# Mutating a minibinder against alpha-galactosidase

Target, an alpha-galactosidase sequence from Ecdysozoa: MDCVKYPRSCINENLYMEMADALVQGGYREAGYTNVHVDDCWMGRERDRASGRLVADPIRFPSGMRNLARYMHARGLKFGIYEDYGTKTCAGFPGSYGYLKVDADTFAEWEVDYLKLDGCNIDTDLMPKG

Starting minibinder, 78 residues: QSLFNRFIMAGIEKDENGNPIVVIYDANGDIVAVYDARGVLLYEAEDDDDQIDEAEIEFEYDENGRITAVEIPLRLKR

In silico complex, binder last:
């Protein structure tokens, strides 16, 4: 799904809440399927200017990622989030390079359980030593 | 009873030969684990409360067997 071309067809908080409900109502949680992971394209185009923190896309995740994590936890599920270790994600959103501490603090405050750290553009992002 | 969950973060860096390695940090910025480009554990901190279960870490690889992504738990179990 191309979130730039088709923002209405891209991932959003309701998709993940529906997935969580299906895992519980369909008996999948009891069978051991206990994780919900948000893919690339969840973030806004820019970090918050004042804090440097990642922000969720305000149209697709208007309730924020902490609310989504708590939705999962209320149903006995774990919540995972996506980031890139470089300067930009595979889809061109902000990466974590230079912001590891800020992002760790943010995910802790959001009560995130798992992180997928992707490595798009590895050679380019690692050429200048930090 | 503690409401505090230990939070960690990861980075993908290069070793001295230019191969990617995965470095796991705790909330204080201290290294708690290092994995090589094939996902083999190279170092793990000796602190008994901070163990990372290798079954909870998952790696993705390119066609040459090098790590391109890692999934880690951010909230460790004791």
């Amino acid at each position: 799904m191309d979130c730039v071309k088709y923002p209405r067809s891209c991932i959003n908080e309701n998709l993940y809440m529906e997935m969580a409900d299906a895992l519980v109502q369909g008996g999948y949680r009891e069978a051991g399927y206990t994780n919900v992971h948000v893919d690339d394209c969840w973030m806004g185009r820019e970090r918050d200017r004042a804090s440097g923190r990642l922000v969720a896309d305000p149209i697709r995740f208007p309730s924020g990622m902490r609310n989504l994590a708590r939705y999962m936890h209320a149903r006995g599920l774990k919540f995972g989030i996506y980031e890139d270790y470089g300067t930009k994600t595979c889809a061109g959103f902000p990466g974590s390079y230079g912001y590891l501490k800020v992002d760790a603090d943010t995910f802790a405050e959001w009560e995130v359980d798992y992180l997928k750290l992707d490595g798009c553009n590895i050679d380019t992002d690692l050429m200048p030593k930090g | 009873q503690s409401l505090f969950n230990r939070f960690i973060m990861a980075g993908i860096e290069k070793d001295e030969n230019g191969n990617p390695i995965v470095v796991i940090y705790d909330a204080n910025g201290d290294i708690v684990a290092v994995y090589d480009a094939r996902g083999v554990l190279l170092y793990e901190a000796e602190d008994d409360d901070d163990q990372i279960d290798e079954a909870e870490i998952e790696f993705e690889y390119d066609e040459n067997g090098r790590i391109t992504a890692v999934e880690i738990p951010l909230r460790l179990k004791r």

At the site, the binder's sixth strand pairs with the target backbone at Leu115, Leu117 and Gly119. Alongside lies a largely nonpolar target helix surface made of Leu100, Ala104, Phe107 and Ala108, with charged Lys101, Asp113 and Lys116 nearby. Every structure here, and every verdict on whether binding rises, falls or holds, is computed rather than measured.

Each round mutates the baseline, the best design so far. Mutations always refer to the binder.

## Round 1

Problem: What happens to binding of the target when the binder carries A27L?

Solution: Binding probably improves. In a binder loop, Ala27 makes a backbone hydrogen bond to target Lys101, whereas Leu27 rests against target Ala104. The longer nonpolar side chain plausibly covers helix surface that alanine cannot reach. A27L enters the baseline.

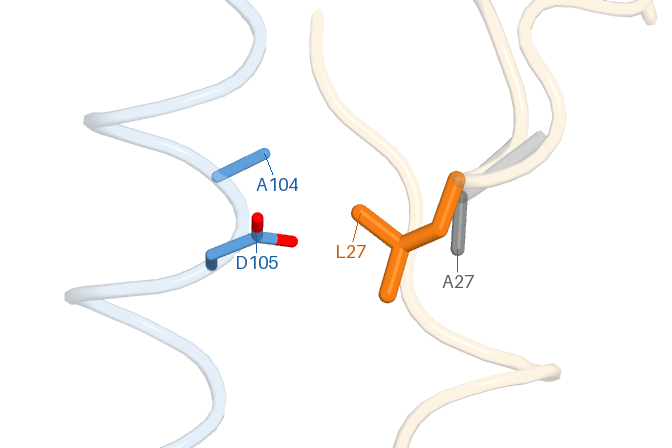
A27L beside target Ala104 and Asp105, with the old side chain gray, the new one orange and target residues blue. Throughout, dashed lines are the polar contacts of just the one model drawn; the text goes by what most predictions agree on, which may be fewer bonds.

## Round 2

Problem: What happens to binding in the I12F/E60I variant?

Solution: It likely goes down. On the binder's first strand, Phe12 keeps isoleucine's contact with target Tyr85 and adds Asp118, Gly119 and Ile122. On the fifth, Ile60 touches target Lys116 but cannot form glutamate's salt bridge. The pose shifts, and binder Phe7 and Met9 lose helix contacts. Either the added bulk or the missing charge could be responsible. The baseline stands.

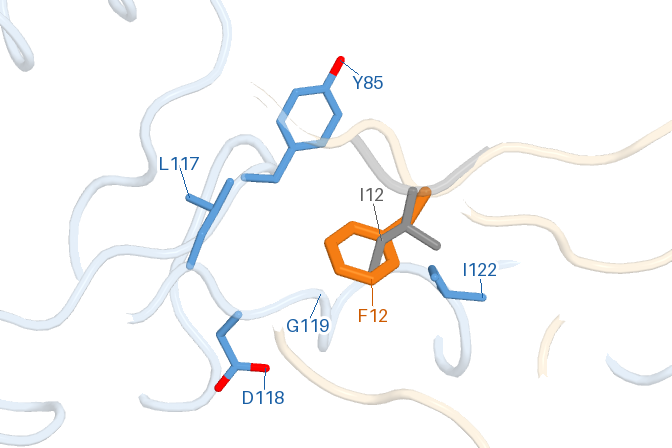
I12F near target Tyr85, Asp118, Gly119 and Ile122, with the old binder laid onto the new pose.

## Round 3

Problem: Does L27I with E56Y leave binding unchanged?

Solution: No, predicted binding goes down. Ile27 only grazes target Lys101, giving up leucine's contact with Ala104. Binder loop residue Glu56 lies against target Tyr114 and hydrogen-bonds to it, while Tyr56 finds no lasting partner. Both losses may matter, and neither mutation is kept.

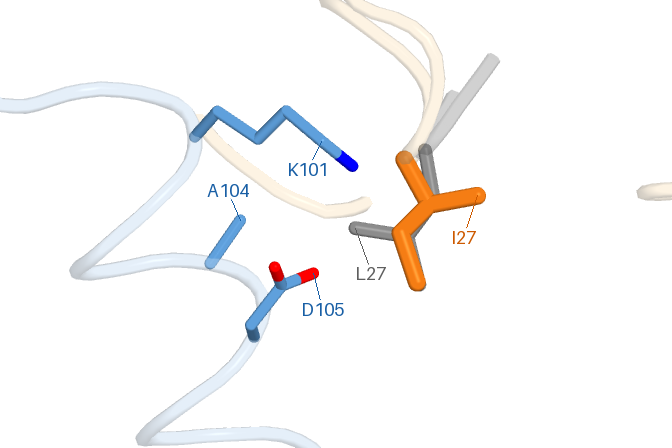
L27I with target Lys101, Ala104 and Asp105.

## Round 4

Problem: True or false: the I12A/L74I variant binds less tightly than the baseline does.

Solution: True, it is predicted to bind far less tightly. In the baseline, binder loop residue Leu74 nestles among target Phe107, Val112, Asp113, Tyr114 and Leu115, sharing a backbone hydrogen bond with Asp113. The variant cannot be placed reliably, so its contacts are unknown. Isoleucine's branch near the backbone may fit poorly, and Ala12 may fall short of target Tyr85. Both are discarded.

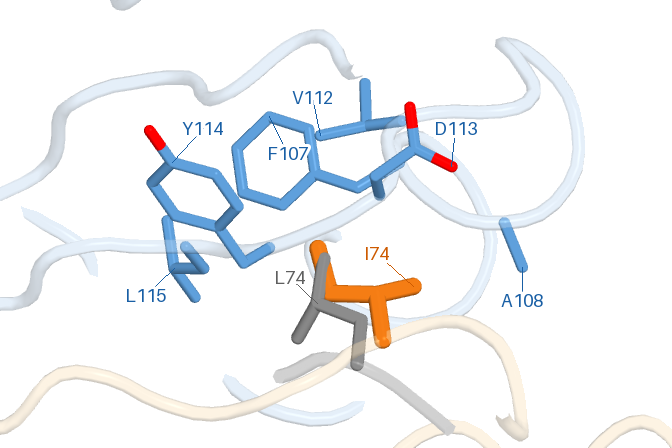
L74I among target Phe107, Val112, Tyr114 and Leu115.

## Round 5

Problem: Is the A69N/L74Y variant predicted to strengthen or weaken binding?

Solution: It is predicted to weaken it greatly. No dependable arrangement emerges, so any explanation rests on the old contacts. Tyrosine may be too large and polar for the niche that holds binder Leu74, while asparagine may crowd the paired strands where binder Ala69 meets target Asp118. The baseline is retained.

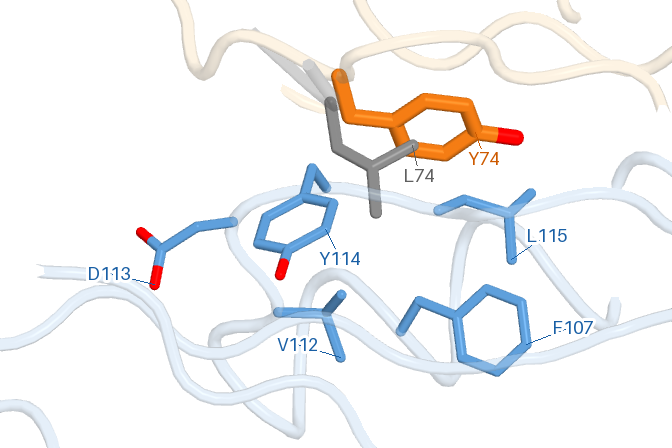
L74Y with target Phe107, Val112, Asp113, Tyr114 and Leu115.

## Round 6

Problem: What happens to binding when the binder carries G11A and L74F?

Solution: Binding probably deteriorates. Phe74 preserves the backbone bond to target Asp113 and reaches Ala104 and Ala108. On the first strand, Ala11 brushes target Leu100 but loses glycine's faint contact with Leu117. Binder Lys77 also approaches target Lys78, a possible repulsion. Touching more residues need not mean fitting better, and the pair is dropped.

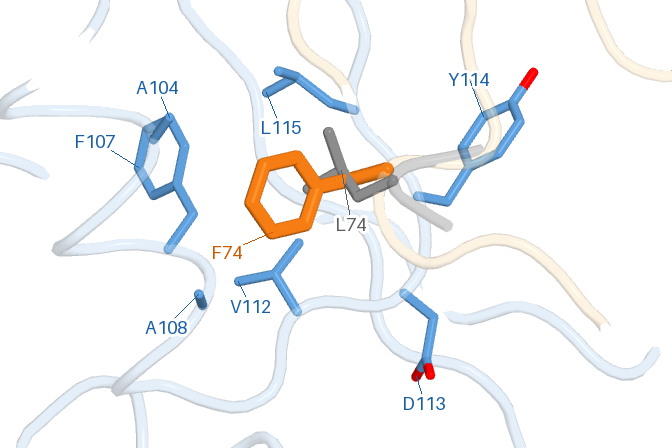
L74F near target Ala104, Phe107, Ala108 and Leu115.

## Round 7

Problem: What happens to binding in the M9L/K14Y variant?

Solution: It likely falls sharply. On the binder's first strand, Met9 spans target Leu100, Ala104, Phe107 and Leu115, while Lys14 touches target Leu126 and hydrogen-bonds to its backbone. The variant's position is too uncertain to show new contacts. Flexible methionine may fit where branched leucine cannot, though losing the lysine could matter too. Neither mutation survives.

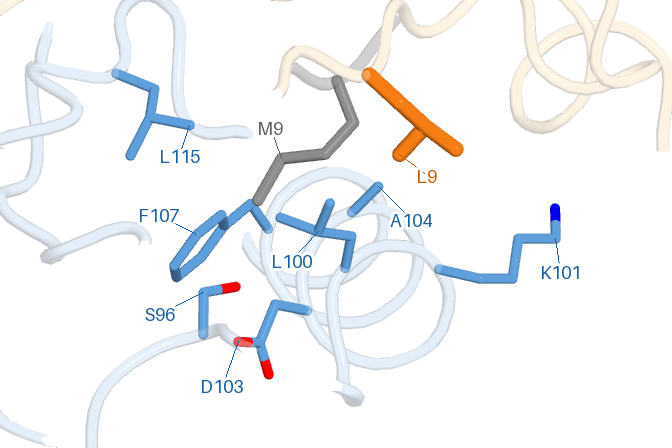
M9L among target Leu100, Ala104, Phe107 and Leu115.

## Round 8

Problem: Does G29L with R78Q leave binding unchanged?

Solution: No, modelled binding goes up. Binder loop residue Gly29 has no stable partner, but Leu29 leans on target Lys101, whose long side chain offers nonpolar surface despite its charged tip. Binder position 78 makes no lasting contact before or after. Leucine is the likelier contributor, although it is not tested alone here. Both mutations join the baseline.

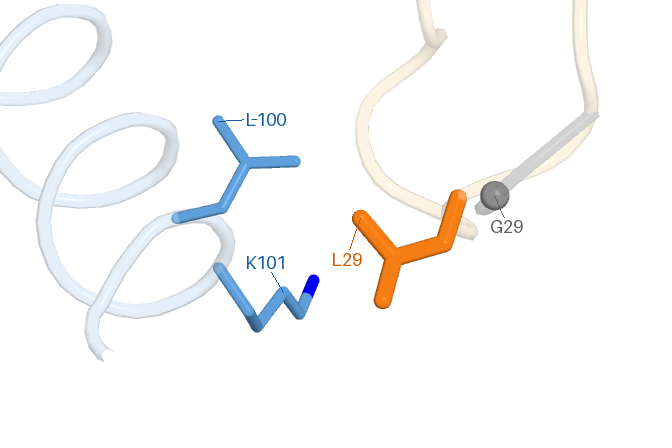
G29L beside target Leu100 and Lys101.

## Round 9

Problem: True or false: the A10P/L29G variant binds less tightly than the baseline does.

Solution: False; predicted binding is roughly equal. On the first strand, Ala10 only skims target Leu100 and Leu117, whereas Pro10 sits against Leu115 and Leu117. Restoring Gly29 removes its contact with target Lys101, and target Phe107 trades binder Leu74 for binder Phe7. A gain and a loss may cancel. The baseline does not change.

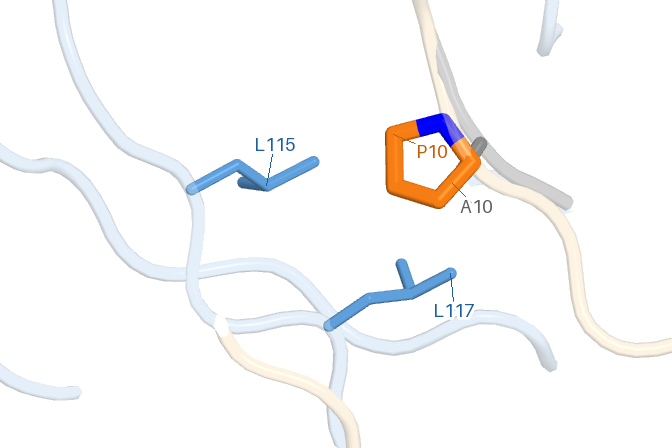
A10P with target Leu115 and Leu117.

## Round 10

Problem: Is the I8V/Y35F variant predicted to strengthen or weaken binding?

Solution: It is predicted to strengthen it. Neither binder position, 8 in a loop or 35 on the third strand, steadily touches the target in either form. Elsewhere, binder Glu71 gains packing against target His37, and binder Met9 loses contact with target Asp103. These contacts do not explain the improvement. Both mutations are carried forward.

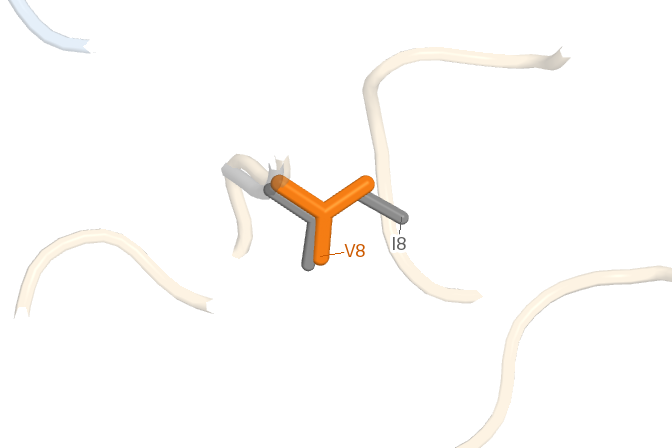
I8V, with no target residue close enough to be drawn.

## Round 11

Problem: What happens to binding when the binder carries F7I and L74P?

Solution: Binding probably deteriorates severely. The variant has no trustworthy placement. Proline lacks a backbone amide hydrogen and restricts the chain, so it may disrupt the bond between binder Leu74 and target Asp113, along with the surrounding packing. Ile7 may also miss target Ala108 and Glu111, which the binder's loop residue Phe7 touches. The baseline stands.

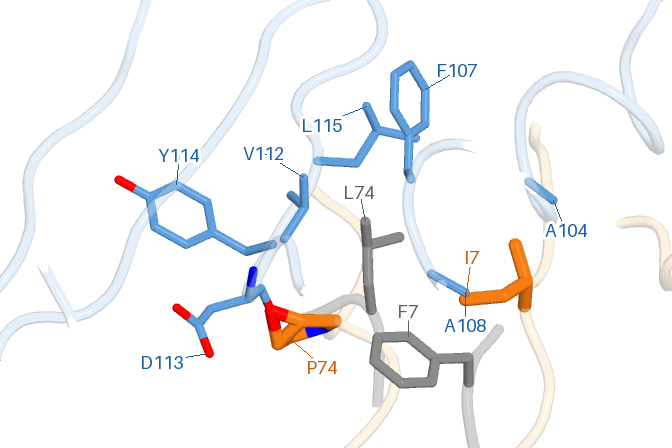
L74P and F7I near target Phe107, Ala108, Val112 and Asp113.

## Round 12

Problem: What happens to binding in the A10P/G11N variant?

Solution: It likely goes up. Pro10 again turns light contact into packing against target Leu115 and Leu117, and Asn11 settles against target Leu100, which glycine hardly reaches. Binder Leu29, retained this time, also meets Leu100, although binder Phe7 loses target Glu111. Fuller coverage of these target leucines plausibly helps, but neither mutation can take sole credit. Both enter the baseline.

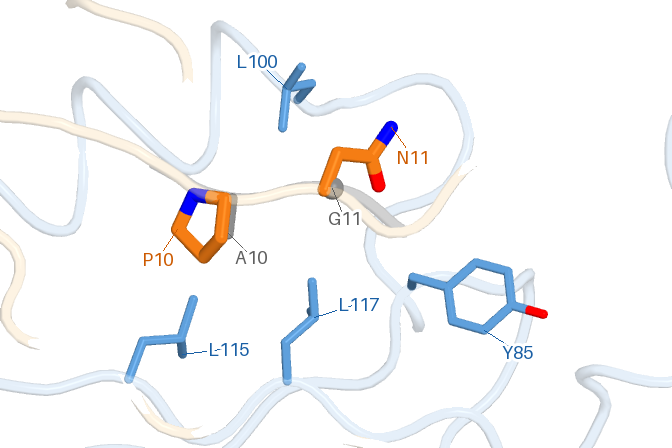
A10P and G11N with target Tyr85, Leu100, Leu115 and Leu117.

## Round 13

Problem: Does L3M with I12V leave binding unchanged?

Solution: No, binding is expected to go down. Binder loop position 3 has no consistent target contact with either residue. Val12 still meets target Tyr85, though with a smaller side chain than isoleucine. Binder Glu56 loses its hydrogen bond to target Tyr114, while binder Leu27 and Val70 gain contacts. These mixed changes leave the cause unclear, and the pair is dropped.

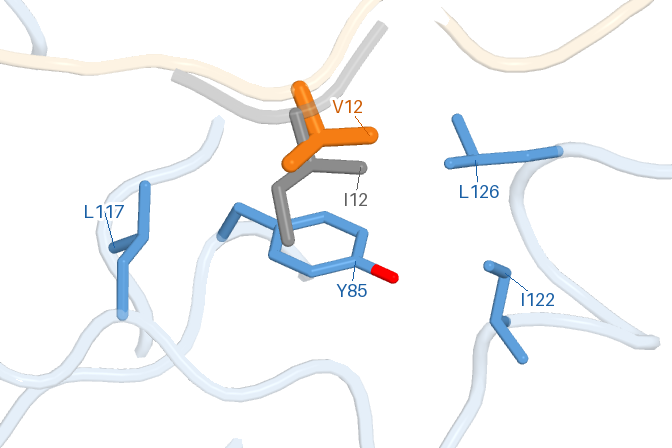
I12V near target Tyr85, Leu117, Ile122 and Leu126.

## Round 14

Problem: True or false: the N11F/E71L variant binds less tightly than the baseline does.

Solution: True, its computed binding is weaker. Phe11 extends beyond target Leu100 to Tyr85, Ser96 and Tyr97. On the sixth strand, Leu71 stays against target Lys116 but loses glutamate's hydrogen bond to target His37. Removing that bond, and a negative charge beside the lysine, may outweigh the added packing, or the ring itself may fit poorly. Neither is kept.

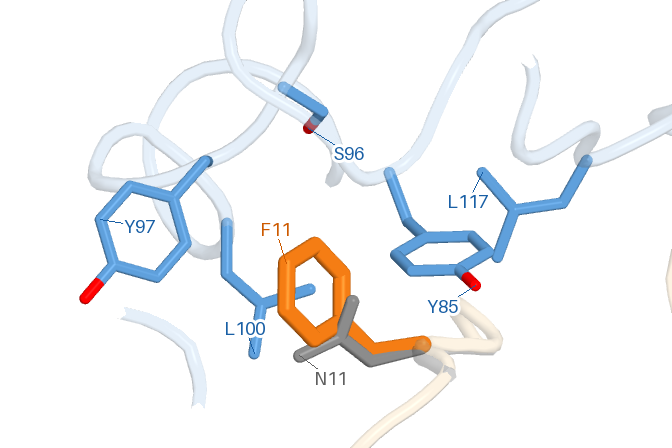
N11F among target Tyr85, Ser96, Tyr97 and Leu100.

## Round 15

Problem: Is the L27I/E56D variant predicted to strengthen or weaken binding?

Solution: It is predicted to weaken it. Like Leu27 in this baseline, Ile27 touches target Ala104 and makes a backbone hydrogen bond to Lys101. Asp56, shorter than glutamate, loses the bond to target Tyr114. That loss is a plausible cause, but as in round 3, both positions change together. The baseline is retained.

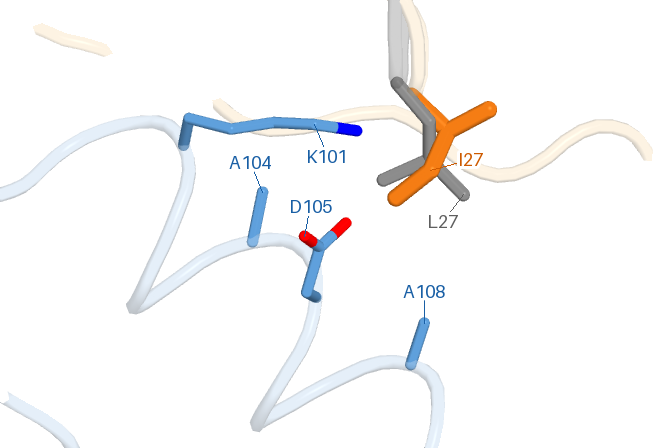
L27I beside target Lys101, Ala104, Asp105 and Ala108.

## Round 16

Problem: What happens to binding when the binder carries F7Y and E60K?

Solution: Binding probably deteriorates. Tyr7 touches target Ala108 just as phenylalanine does. Lys60 reverses the charge, losing the salt bridge to target Lys116 without finding another partner, which seems the likelier cause. Binder Asp62 also nears the like-charged target Asp123, while binder Lys14 gains packing against target Leu126. Both mutations are discarded.

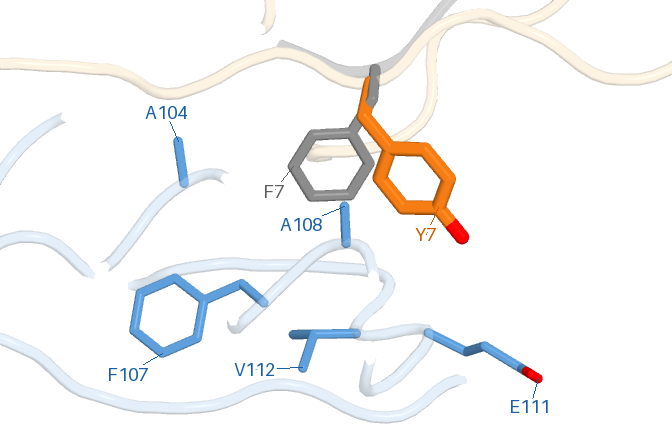
F7Y near target Phe107, Ala108 and Glu111.

## The final design

The best design is the round 12 baseline, carrying I8V, A10P, G11N, A27L, G29L, Y35F and R78Q. Its predicted binding is far better than that of the starting design, and its interface is modelled with confidence.

Final sequence: QSLFNRFVMPNIEKDENGNPIVVIYDLNLDIVAVFDARGVLLYEAEDDDDQIDEAEIEFEYDENGRITAVEIPLRLKQ

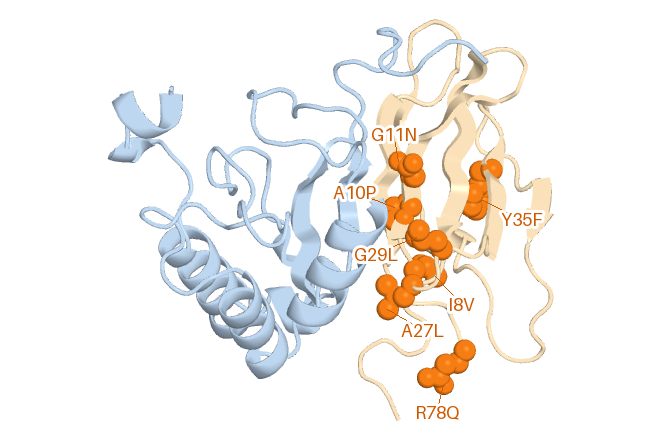
The final complex, with the target pale blue, the binder pale orange and side chains that differ from the start as orange spheres.

## What this target wants from a binder

The predictions favor a paired strand flanked by nonpolar packing. Binder Thr68, Val70, Ile72 and Leu74 form backbone hydrogen bonds with target Gly119, Leu117, Leu115 and Asp113, respectively. The favored packing comes from binder Leu74, flexible Met9, compact Pro10 with Asn11, and Ile12 against target Tyr85. Leucines at binder positions 27 and 29 extend coverage of the target helix, and A27L is the only gain shown by a lone mutation.

Around this core, the predictions favor keeping binder glutamates at 56, 60 and 71, which reach target Tyr114, Lys116 and His37, respectively.

The predictions most consistently disfavor replacing binder Leu74: variants with isoleucine, tyrosine or proline fare far worse, and the one with phenylalanine fares worse. They also discourage M9L with K14Y, resizing binder Ile12, and shortening, neutralizing or reversing the charge of those glutamates. Each of these changes comes with a second mutation, so its individual cost remains an inference.